Fitting a nanobody to the helical face of CutA

The surface this nanobody covers is mostly helix, rich in acidic side chains, with an exposed tryptophan, a leucine and an arginine among them. It belongs to the divalent-cation tolerance protein CutA from an Acidobacteriota bacterium. The structures here are all computed, so every effect on binding is a prediction rather than a measurement.

Target sequence: MTDNASDKKIVFTTSGTKEEAEDIAWALVERKLAACVNIVALTSIFRWKNEIESSPEFLLIIKTTAAAFERVRDAIKELNSYEMPECIQLPIEAGSEVYLKWIAESVE

Starting nanobody: QVQLVESGGALVQPGGSLRLSCAASGFLSDVYFVRWYRQAPGKEREWVAGMNLRRGRISYEDSVKGRFTISRDDARNTVYLQMNSLKPEDTAVYYCNVYVDRAYWGQGTQVTVSS

Predicted starting complex, target first:
């Protein structure tokens, strides 16, 4: 079992507009806080201020490292216009060694 | 440290126009983007218009397209939002947002559209 996946992470955040999602993704990659950011259009259904809302949004799937997570979280807080932006980290249990190495080499 | 100050918010009748200004105390040469947001009482802050200077893109939220224009005057270190054909639903506190290596936000300026 390859051990190197434990220091690579996926981070999710969500943005209300494609324009903002792209700005976040470009900034994260250009600043070497992420190797890659996927942007996926979706519909969110959630409770907000005691109402259930349905909104089109954009999910950002951020490939990064455990060491960079706090800097990614802080960048998301500054880049995302939401007061309480989603920012959750998921482990990568396994991945191809070439891809995992590429993530590590792309993040500072 | 850069400070942003918005001005130009006022009470205006439907169909009227306003020009908001966002002045920076020390304009940074590597500005990534400039954005305007607005927040009505009890609602989430929403993106209105943006200028991405790295990619040369200007974009608007659908409900303001054709009515609002974002622009910039580098000599005055100032960003503008020209708002025409104002509607009651445009009532909000308007914020400018400038990103370089960190985000800078103004304190906001109140726009009220009512008869």
């Amino acid at each position: 079992m390859t051990d190197n996946a434990s220091d690579k992470k996926i981070v999710f955040t969500t943005s209300g507009t494609k324009e903002e999602a792209e700005d976040i993704a470009w900034a994260l990659v250009e600043r070497k806080l992420a190797a890659c950011v996927n942007i996926v259009a979706l519909t969110s259904i959630f409770r907000w201020k005691n109402e259930i809302e349905s909104s089109p949004e954009f999910l950002l799937i951020i490939k990064t490292t455990a060491a960079a997570f706090e800097r990614v979280r802080d960048a998301i807080k500054e880049l995302n216009s939401y007061e309480m932006p989603e920012c959750i980290q998921l482990p990568i249990e396994a991945g191809s060694e070439v891809y995992l190495k590429w993530i590590a080499e792309s993040v500072e | 440290q850069v400070q942003l100050v918005e001005s130009g918010g006022a009470l205006v009748q439907p169909g009227g126009s306003l020009r908001l200004s966002c002045a920076a105390s020390g304009f940074l040469s590597d500005v990534y983007f400039v954005r305007w947001y607005r927040q009505a009482p009890g609602k989430e802050r929403e993106w209105v218009a943006g200028m991405n200077l790295r990619r040369g893109r200007i974009s608007y939220e659908d409900s303001v397209k054709g009515r609002f224009t974002i622009s910039r005057d580098d000599a005055r270190n100032t960003v503008y939002l020209q708002m025409n054909s104002l509607k009651p639903e445009d009532t909000a506190v308007y914020y400018c947002n400038v990103y370089v290596d960190r985000a800078y936000w103004g304190q906001g300026t109140q726009v009220t559209v009512s008869s």

Numbering runs sequentially along each chain, with no antibody scheme. On the target, the patch includes acidic Glu19, Glu22, Asp23, Glu30 and Glu78, along with Trp26, Ala27, Arg31 and Leu79. Swaps are always in the binder, and each candidate is compared with the working design, the best so far.

1. What does p.Ser59Arg + p.Asp101Thr do, when Ser59 in CDR2 rests against the target's Glu19 and Asp101 in CDR3 has no lasting partner? The candidate is expected to be a weaker binder. Arginine seems a natural match for nearby acids, but the complex cannot be modelled reliably, so no contacts explain the result.

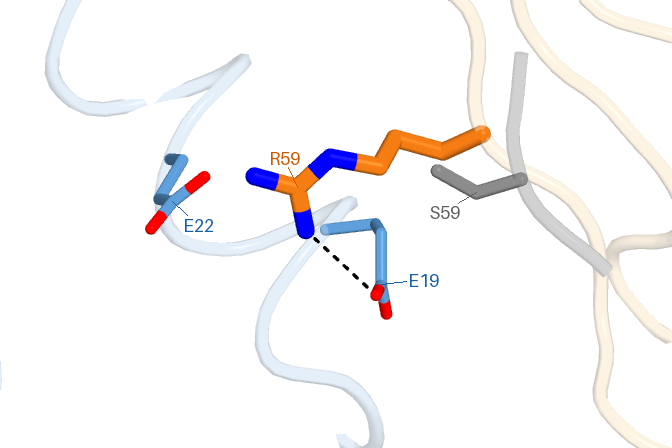
The p.Ser59Arg swap near Glu19 and Glu22, with the old side chain gray, the new one orange and target residues blue. These views use one predicted model apiece and draw its polar contacts as dashes; the discussion ignores those that don't recur across predictions.

2. How about p.Ser59Arg + p.Arg102Lys, pairing that swap beside Glu19 with one at CDR3's Arg102, which grazes the target's Glu78? A weaker binder is expected, again with an uncertain placement. The shared Arg59 may fit poorly in these surroundings, though it is never tested alone.

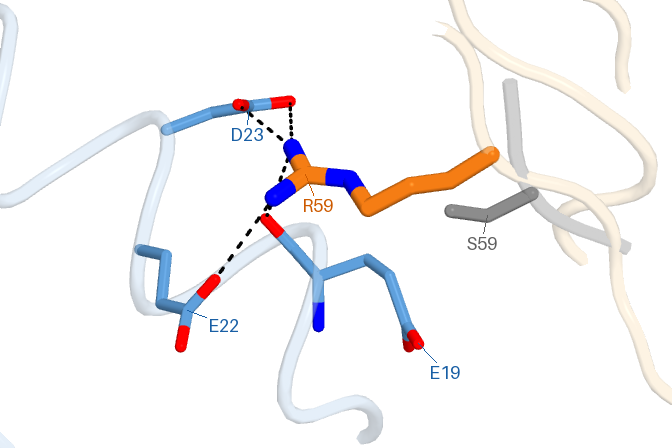
The p.Ser59Arg swap with the target's Glu19, Glu22 and Asp23.

3. What follows from p.Arg55Lys + p.Ser59Thr + p.Asp101Ser + p.Arg102Tyr? Arg55 in CDR2 forms a salt bridge with the target's Glu22 and leans on Trp26; Ser59 meets Glu19, Asp101 is free and Arg102 skims Glu78. This is expected to be a weaker binder. Lysine keeps the charge while losing arginine's flat tip, but without a dependable structure the cause stays open.

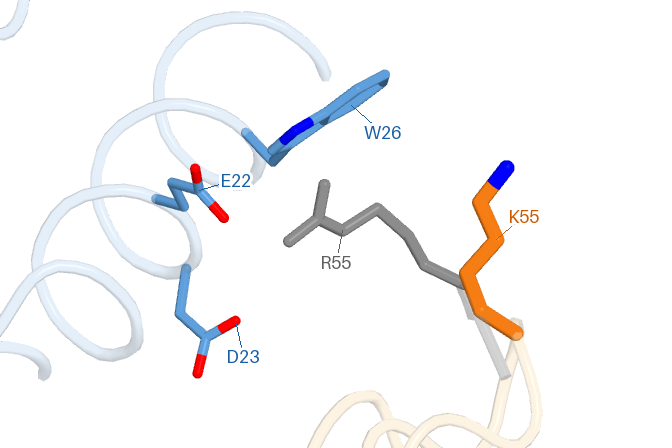
The p.Arg55Lys swap, overlaid on the earlier pose, with the target's Glu22, Asp23 and Trp26.

4. How does CDR3 take p.Asp101Phe + p.Arg102Ile, given that the aspartate has no steady partner and the arginine only brushes Glu78? The expectation is a weaker binder. No convincing complex emerges; perhaps greasy side chains gain little beside this charged part of the target.

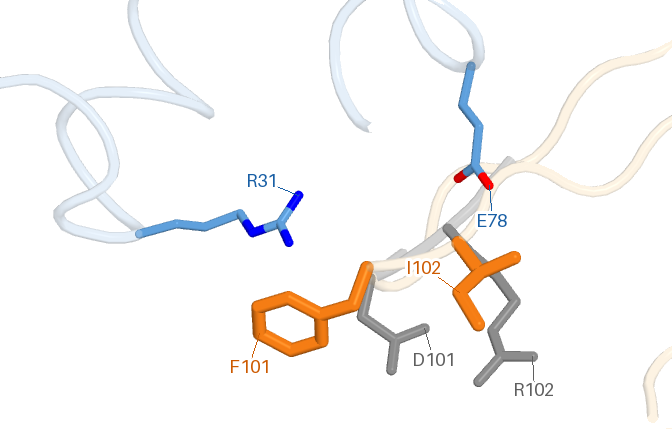
The p.Asp101Phe + p.Arg102Ile swaps with the target's Arg31 and Glu78.

5. What comes of p.Phe33Leu + p.Asp101Thr, where Phe33 in CDR1 lies against the target's Asp23 and Leu79 and Asp101 is unengaged? The candidate is expected to be a stronger binder and becomes the working design. Leu33 keeps only Asp23, Thr101 grazes Arg31, and the binder's Tyr99 gains Glu78, although its Arg35 and Arg57 lose salt bridges to Asp23 and Glu22 respectively. The smaller leucine may let the loops settle better, but the swaps share the credit.

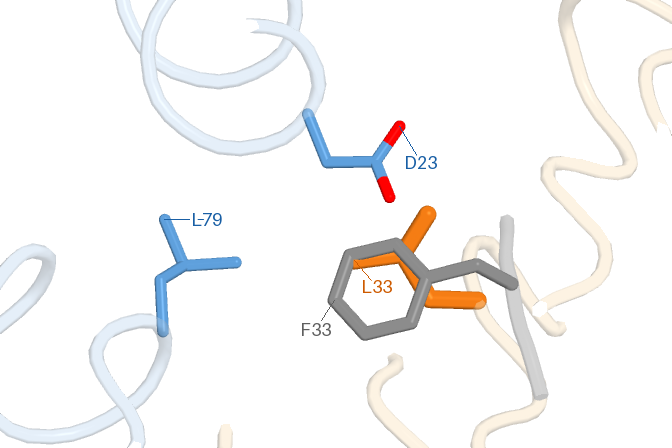
The p.Phe33Leu swap with the target's Asp23 and Leu79.

6. What happens with p.Tyr32Leu + p.Arg102Lys? Tyr32 in CDR1 contacts the target's Ala27 and Glu30, hydrogen-bonding to the former's backbone and to the latter, while Arg102 skims Glu78. A weaker binder is the expected result. Leu32 retains only its contact with Glu30, and Lys102 remains marginal. The binder's Arg55 bridges to Glu22 and Thr101 settles against Arg31, but Arg57 loses Asp23. These gains may not repay the lost polar bonds.

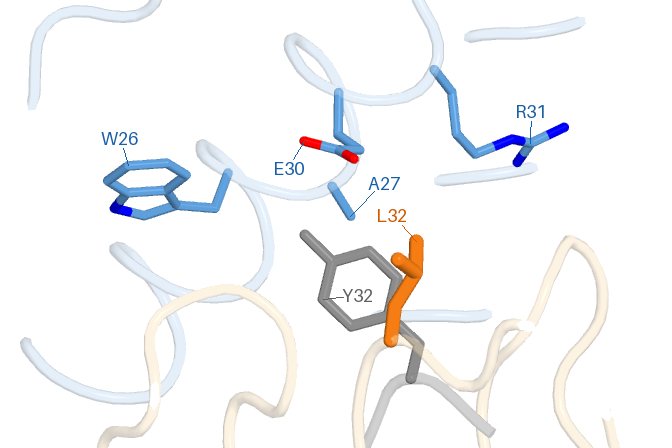
The p.Tyr32Leu swap with the target's Trp26, Ala27, Glu30 and Arg31.

7. And p.Tyr32Leu + p.Arg54Lys + p.Ser59Arg + p.Arg102Lys? Tyr32 and Arg102 start as just described, while in CDR2 Arg54 pairs with Glu30 and Ser59 hardly reaches Glu19. This one is expected to be a stronger binder, and all four swaps carry forward. Arg59 lies along Glu19, hydrogen-bonds to its backbone and bridges to Glu22 and Asp23. Lys54 holds Glu30, Leu32 meets Arg31 and Lys102 rests on Glu78. Asp23 trades the binder's Asn52 and Arg57 for Arg35 and Trp47. Against candidate 6, the difference is Lys54 and Arg59 together, probably through better charge pairing. Since Arg59 also appears in candidates 1 and 2, its value seems to depend on its neighbours.

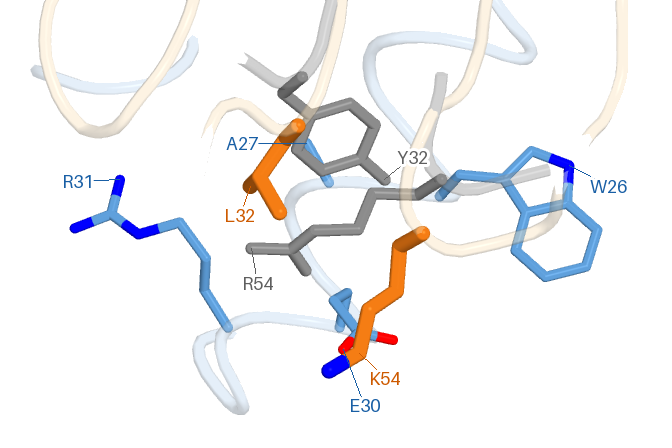
The p.Tyr32Leu + p.Arg54Lys swaps with the target's Trp26, Ala27, Glu30 and Arg31.

8. Where does p.Arg57Asn + p.Arg59Ile lead, now that Arg57 in CDR2 has no regular partner and Arg59 engages Glu19, Glu22 and Asp23? It is expected to be a much weaker binder. The placement is unreliable, but isoleucine cannot form salt bridges, and removing positive charge opposite these acids is a plausible cause.

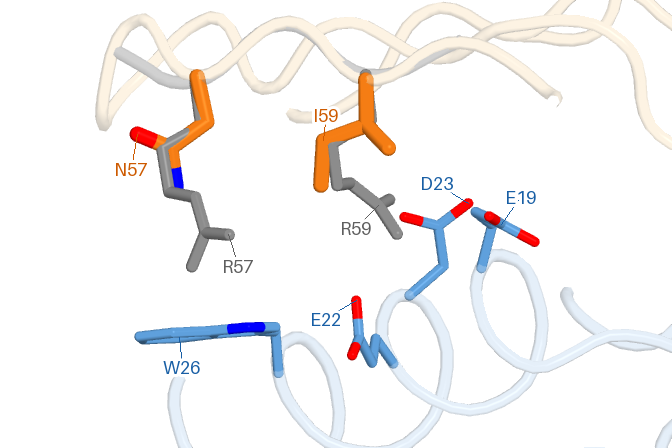
The p.Arg57Asn + p.Arg59Ile swaps, overlaid on the earlier pose, with the target's Glu19, Glu22, Asp23 and Trp26.

9. What of p.Leu32Phe + p.Lys54His, replacing the leucine against the target's Arg31 and the lysine paired with Glu30? A far weaker binder is expected, with no trustworthy model of the complex. Histidine is shorter and mostly neutral, so it may fail to hold Glu30; the bulkier phenylalanine could contribute too.

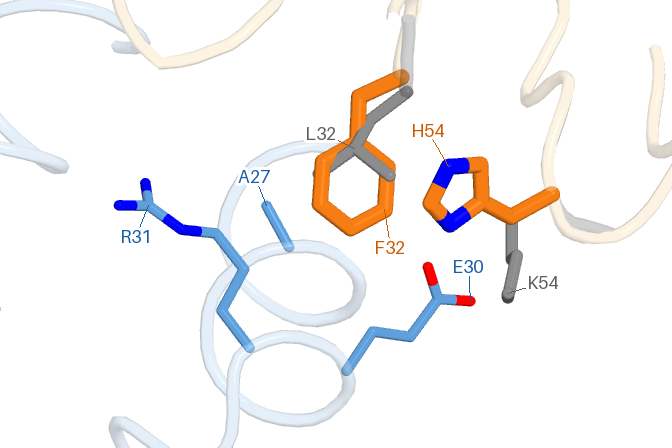
The p.Leu32Phe + p.Lys54His swaps with the target's Ala27, Glu30 and Arg31.

10. How does p.Leu33Phe + p.Asn52Asp fare, with Leu33 against the target's Asp23 and CDR2's Asn52 just brushing Trp26? The candidate is expected to be a much weaker binder. Its position is unresolved, though the restored ring might crowd the interface and the aspartate might be repelled by nearby acids.

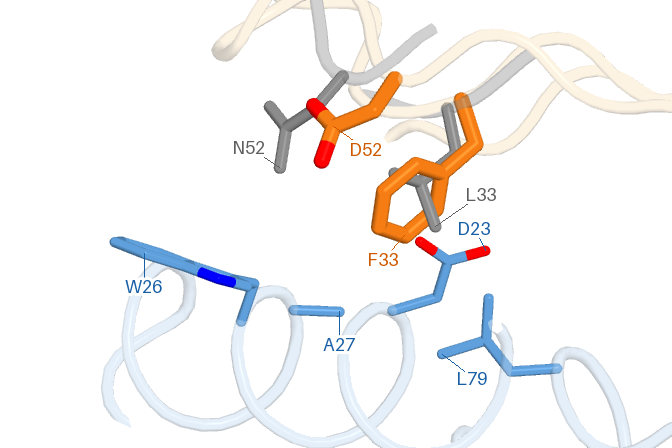
The p.Leu33Phe + p.Asn52Asp swaps with the target's Asp23, Trp26, Ala27 and Leu79.

11. What results from p.Leu32Ser + p.Leu33Asn + p.Arg57Tyr + p.Tyr99Trp? The leucines meet Arg31 and Asp23 respectively, Arg57 is idle, and CDR3's Tyr99 hydrogen-bonds to Arg31 while lying against Glu78 and Leu79. Expect a far weaker binder. No arrangement is credible enough to inspect, but losing CDR1's nonpolar surface or the tyrosine hydroxyl could each be costly.

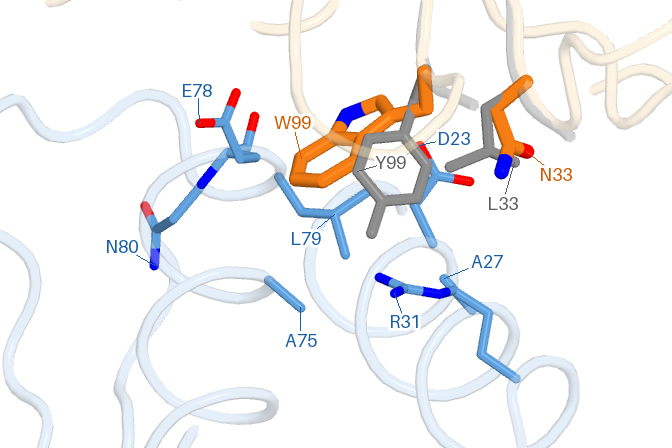
The p.Leu33Asn + p.Tyr99Trp swaps, overlaid on the earlier pose, with target residues including Asp23, Arg31, Glu78 and Leu79.

12. What is the effect of p.Arg35Asn + p.Thr101Asn? Arg35 in CDR1 bridges to the target's Asp23, touches Leu79 and hydrogen-bonds to its backbone; Thr101 rests on Arg31. The expectation is a much weaker binder. The model leaves the contacts uncertain, but asparagine probably lacks the reach and charge to link Asp23 with Leu79.

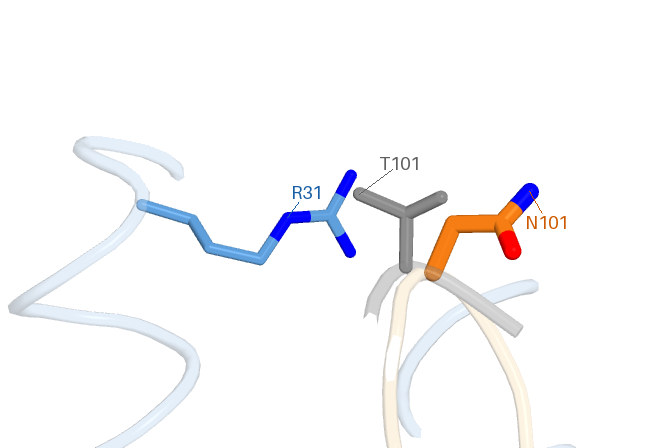
The p.Thr101Asn swap, overlaid on the earlier pose, with the target's Arg31.

13. How does CDR2 respond to p.Arg55Met + p.Gly56Asp, when Arg55 now leans on Trp26 and bridges to Glu30, and Gly56 has no stable contact? A stronger binder is expected, and this becomes the working design. Met55 keeps Trp26 and gives up the bridge, while Asp56 finds no partner. The binder's Leu32 and Leu33 now reach Trp26 too, although Lys54 sits less snugly on Glu30. A nonpolar cluster around the tryptophan is a likely benefit, though Asp56 may also shape the loop.

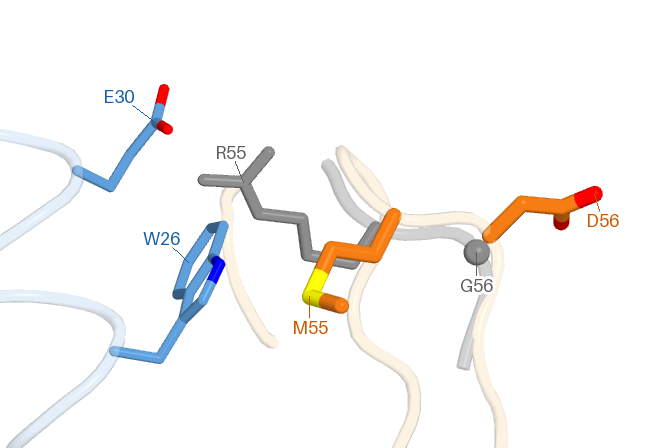
The p.Arg55Met + p.Gly56Asp swaps with the target's Trp26 and Glu30.

14. What about p.Leu32Ile + p.Leu33Pro, where both leucines touch Trp26, the first also meeting Arg31 and the second Asp23? This is expected to be a far weaker binder, and it cannot be placed with confidence. Isoleucine branches close to the backbone and proline removes a backbone hydrogen-bond donor, so either might distort CDR1.

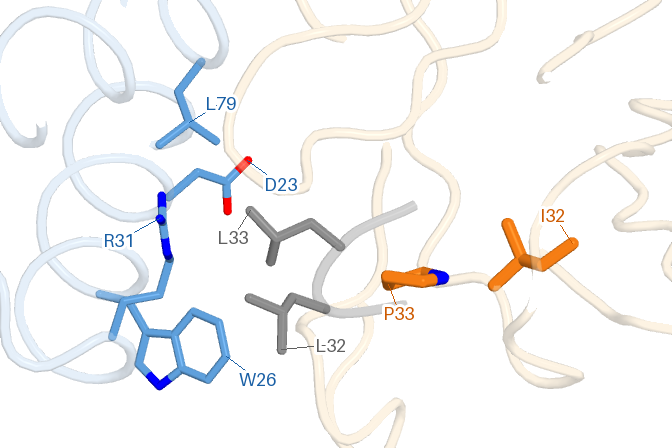
The p.Leu32Ile + p.Leu33Pro swaps, overlaid on the earlier pose, with the target's Asp23, Trp26, Arg31 and Leu79.

15. What does p.Val31Ala + p.Val100Thr bring, given that the binder's Val31 in CDR1 has no lasting contact and Val100 in CDR3 only skims the target's Arg31? The candidate is expected to be a stronger binder, and both swaps stay. Ala31 and Thr100 remain just as peripheral, and Arg35 loses its close fit against Leu79 while keeping the hydrogen bond. The contacts do not explain the gain.

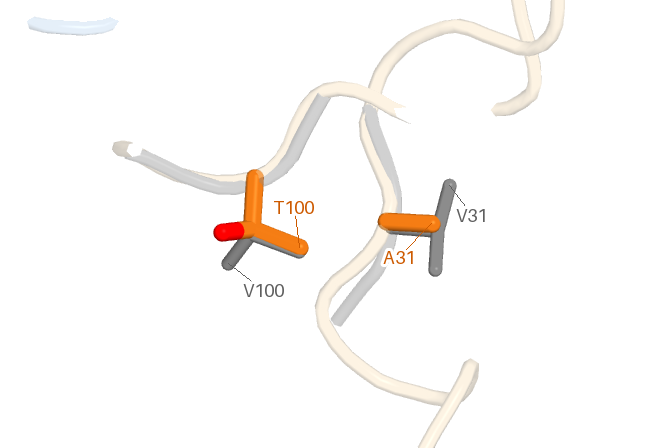
The p.Val31Ala + p.Val100Thr swaps, with no target residue near enough to draw.

16. How does p.Arg35Met + p.Asn52Trp + p.Thr101Trp + p.Lys102Tyr turn out? Arg35 links Asp23 to the Leu79 backbone, Asn52 rests on Trp26, Thr101 meets Arg31 and Lys102 grazes Glu78. A much weaker binder is expected, with no reliable structure. Methionine cannot supply arginine's polar bonds, and the added rings may be too bulky.

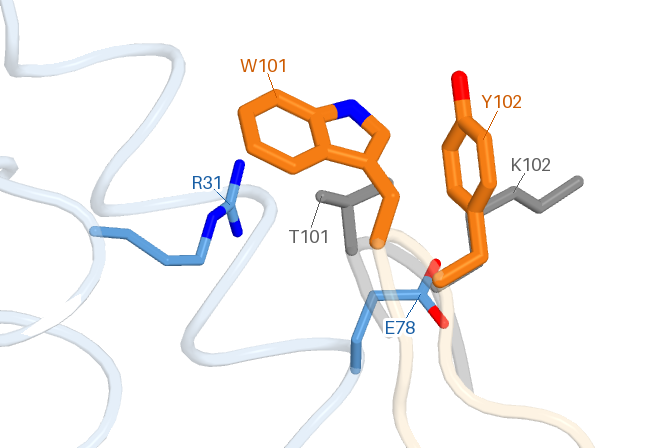
The p.Thr101Trp + p.Lys102Tyr swaps, overlaid on the earlier pose, with the target's Arg31 and Glu78.

17. What happens under p.Leu32Phe + p.Arg59Lys + p.Lys102Arg + p.Ala103Gly? Leu32 touches Trp26 and Arg31, Arg59 holds Glu19, Glu22 and Asp23, Lys102 brushes Glu78, and CDR3's Ala103 rests on Glu78, hydrogen-bonding to it through its own backbone. The candidate is expected to be a far weaker binder. Lys59 and Arg102 reproduce the old contacts, and Gly103 keeps only the hydrogen bond. Phe32 retains Trp26 but trades Arg31 for Ala27 and Glu30, while the binder's Leu33 and Asn52 lose Trp26. Despite some new contacts elsewhere, a disturbed fit around the tryptophan and a looser CDR3 are plausible costs.

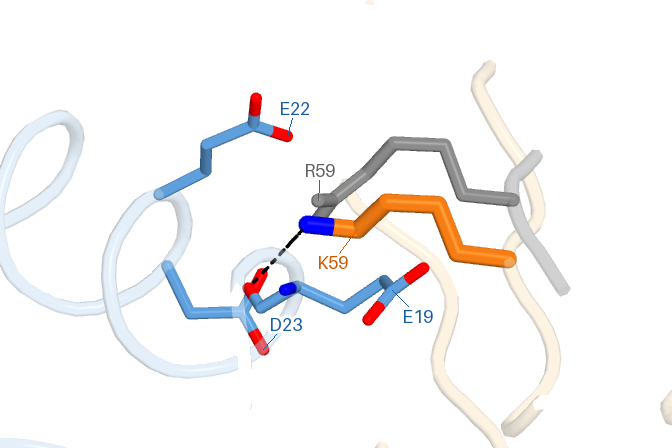
The p.Arg59Lys swap with the target's Glu19, Glu22 and Asp23.

The best design overall is candidate 15, which carries the swaps of candidates 5, 7 and 13 as well. It is expected to be a far stronger binder than the starting nanobody, and its interface is modelled with confidence.

Final nanobody: QVQLVESGGALVQPGGSLRLSCAASGFLSDALLVRWYRQAPGKEREWVAGMNLKMDRIRYEDSVKGRFTISRDDARNTVYLQMNSLKPEDTAVYYCNVYTTKAYWGQGTQVTVSS

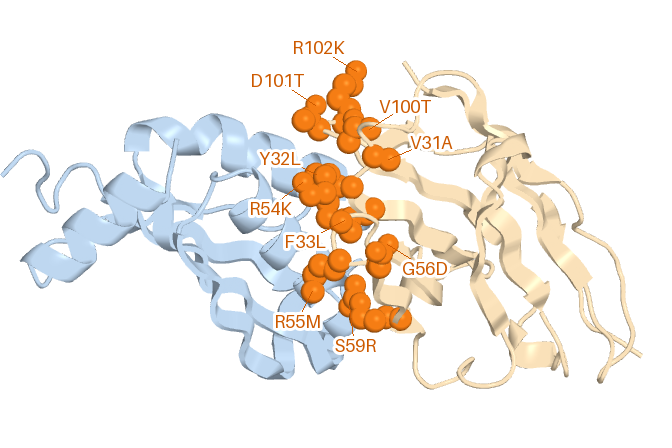
The final complex, with the target pale blue, the binder pale orange and side chains that differ from the start shown as orange spheres.

What, then, does this target want? The predictions favor long, positive binder side chains facing its acids: Arg59 at Glu19, Glu22 and Asp23, Arg35 between Asp23 and the Leu79 backbone, and Lys54 at Glu30. Around the target's Trp26 they favor medium-sized nonpolar residues, Leu32, Leu33 and Met55, with a compact Asn52 alongside. In CDR3, Tyr99 spans Arg31, Glu78 and Leu79, while small Thr101 and Ala103 fit against Arg31 and Glu78 respectively. The framework's Tyr37 and Trp47 cover the target's Glu20, with Trp47 also hydrogen-bonding to Asp23.

The predictions argue against removing the charge at binder positions 35, 54 or 59, placing phenylalanine at 32 or 33 in this finished interface, and adding large rings at 101 or 102. Every swap is tested in company, so these preferences are inferences about combinations, and a residue that fares poorly in one setting may suit another.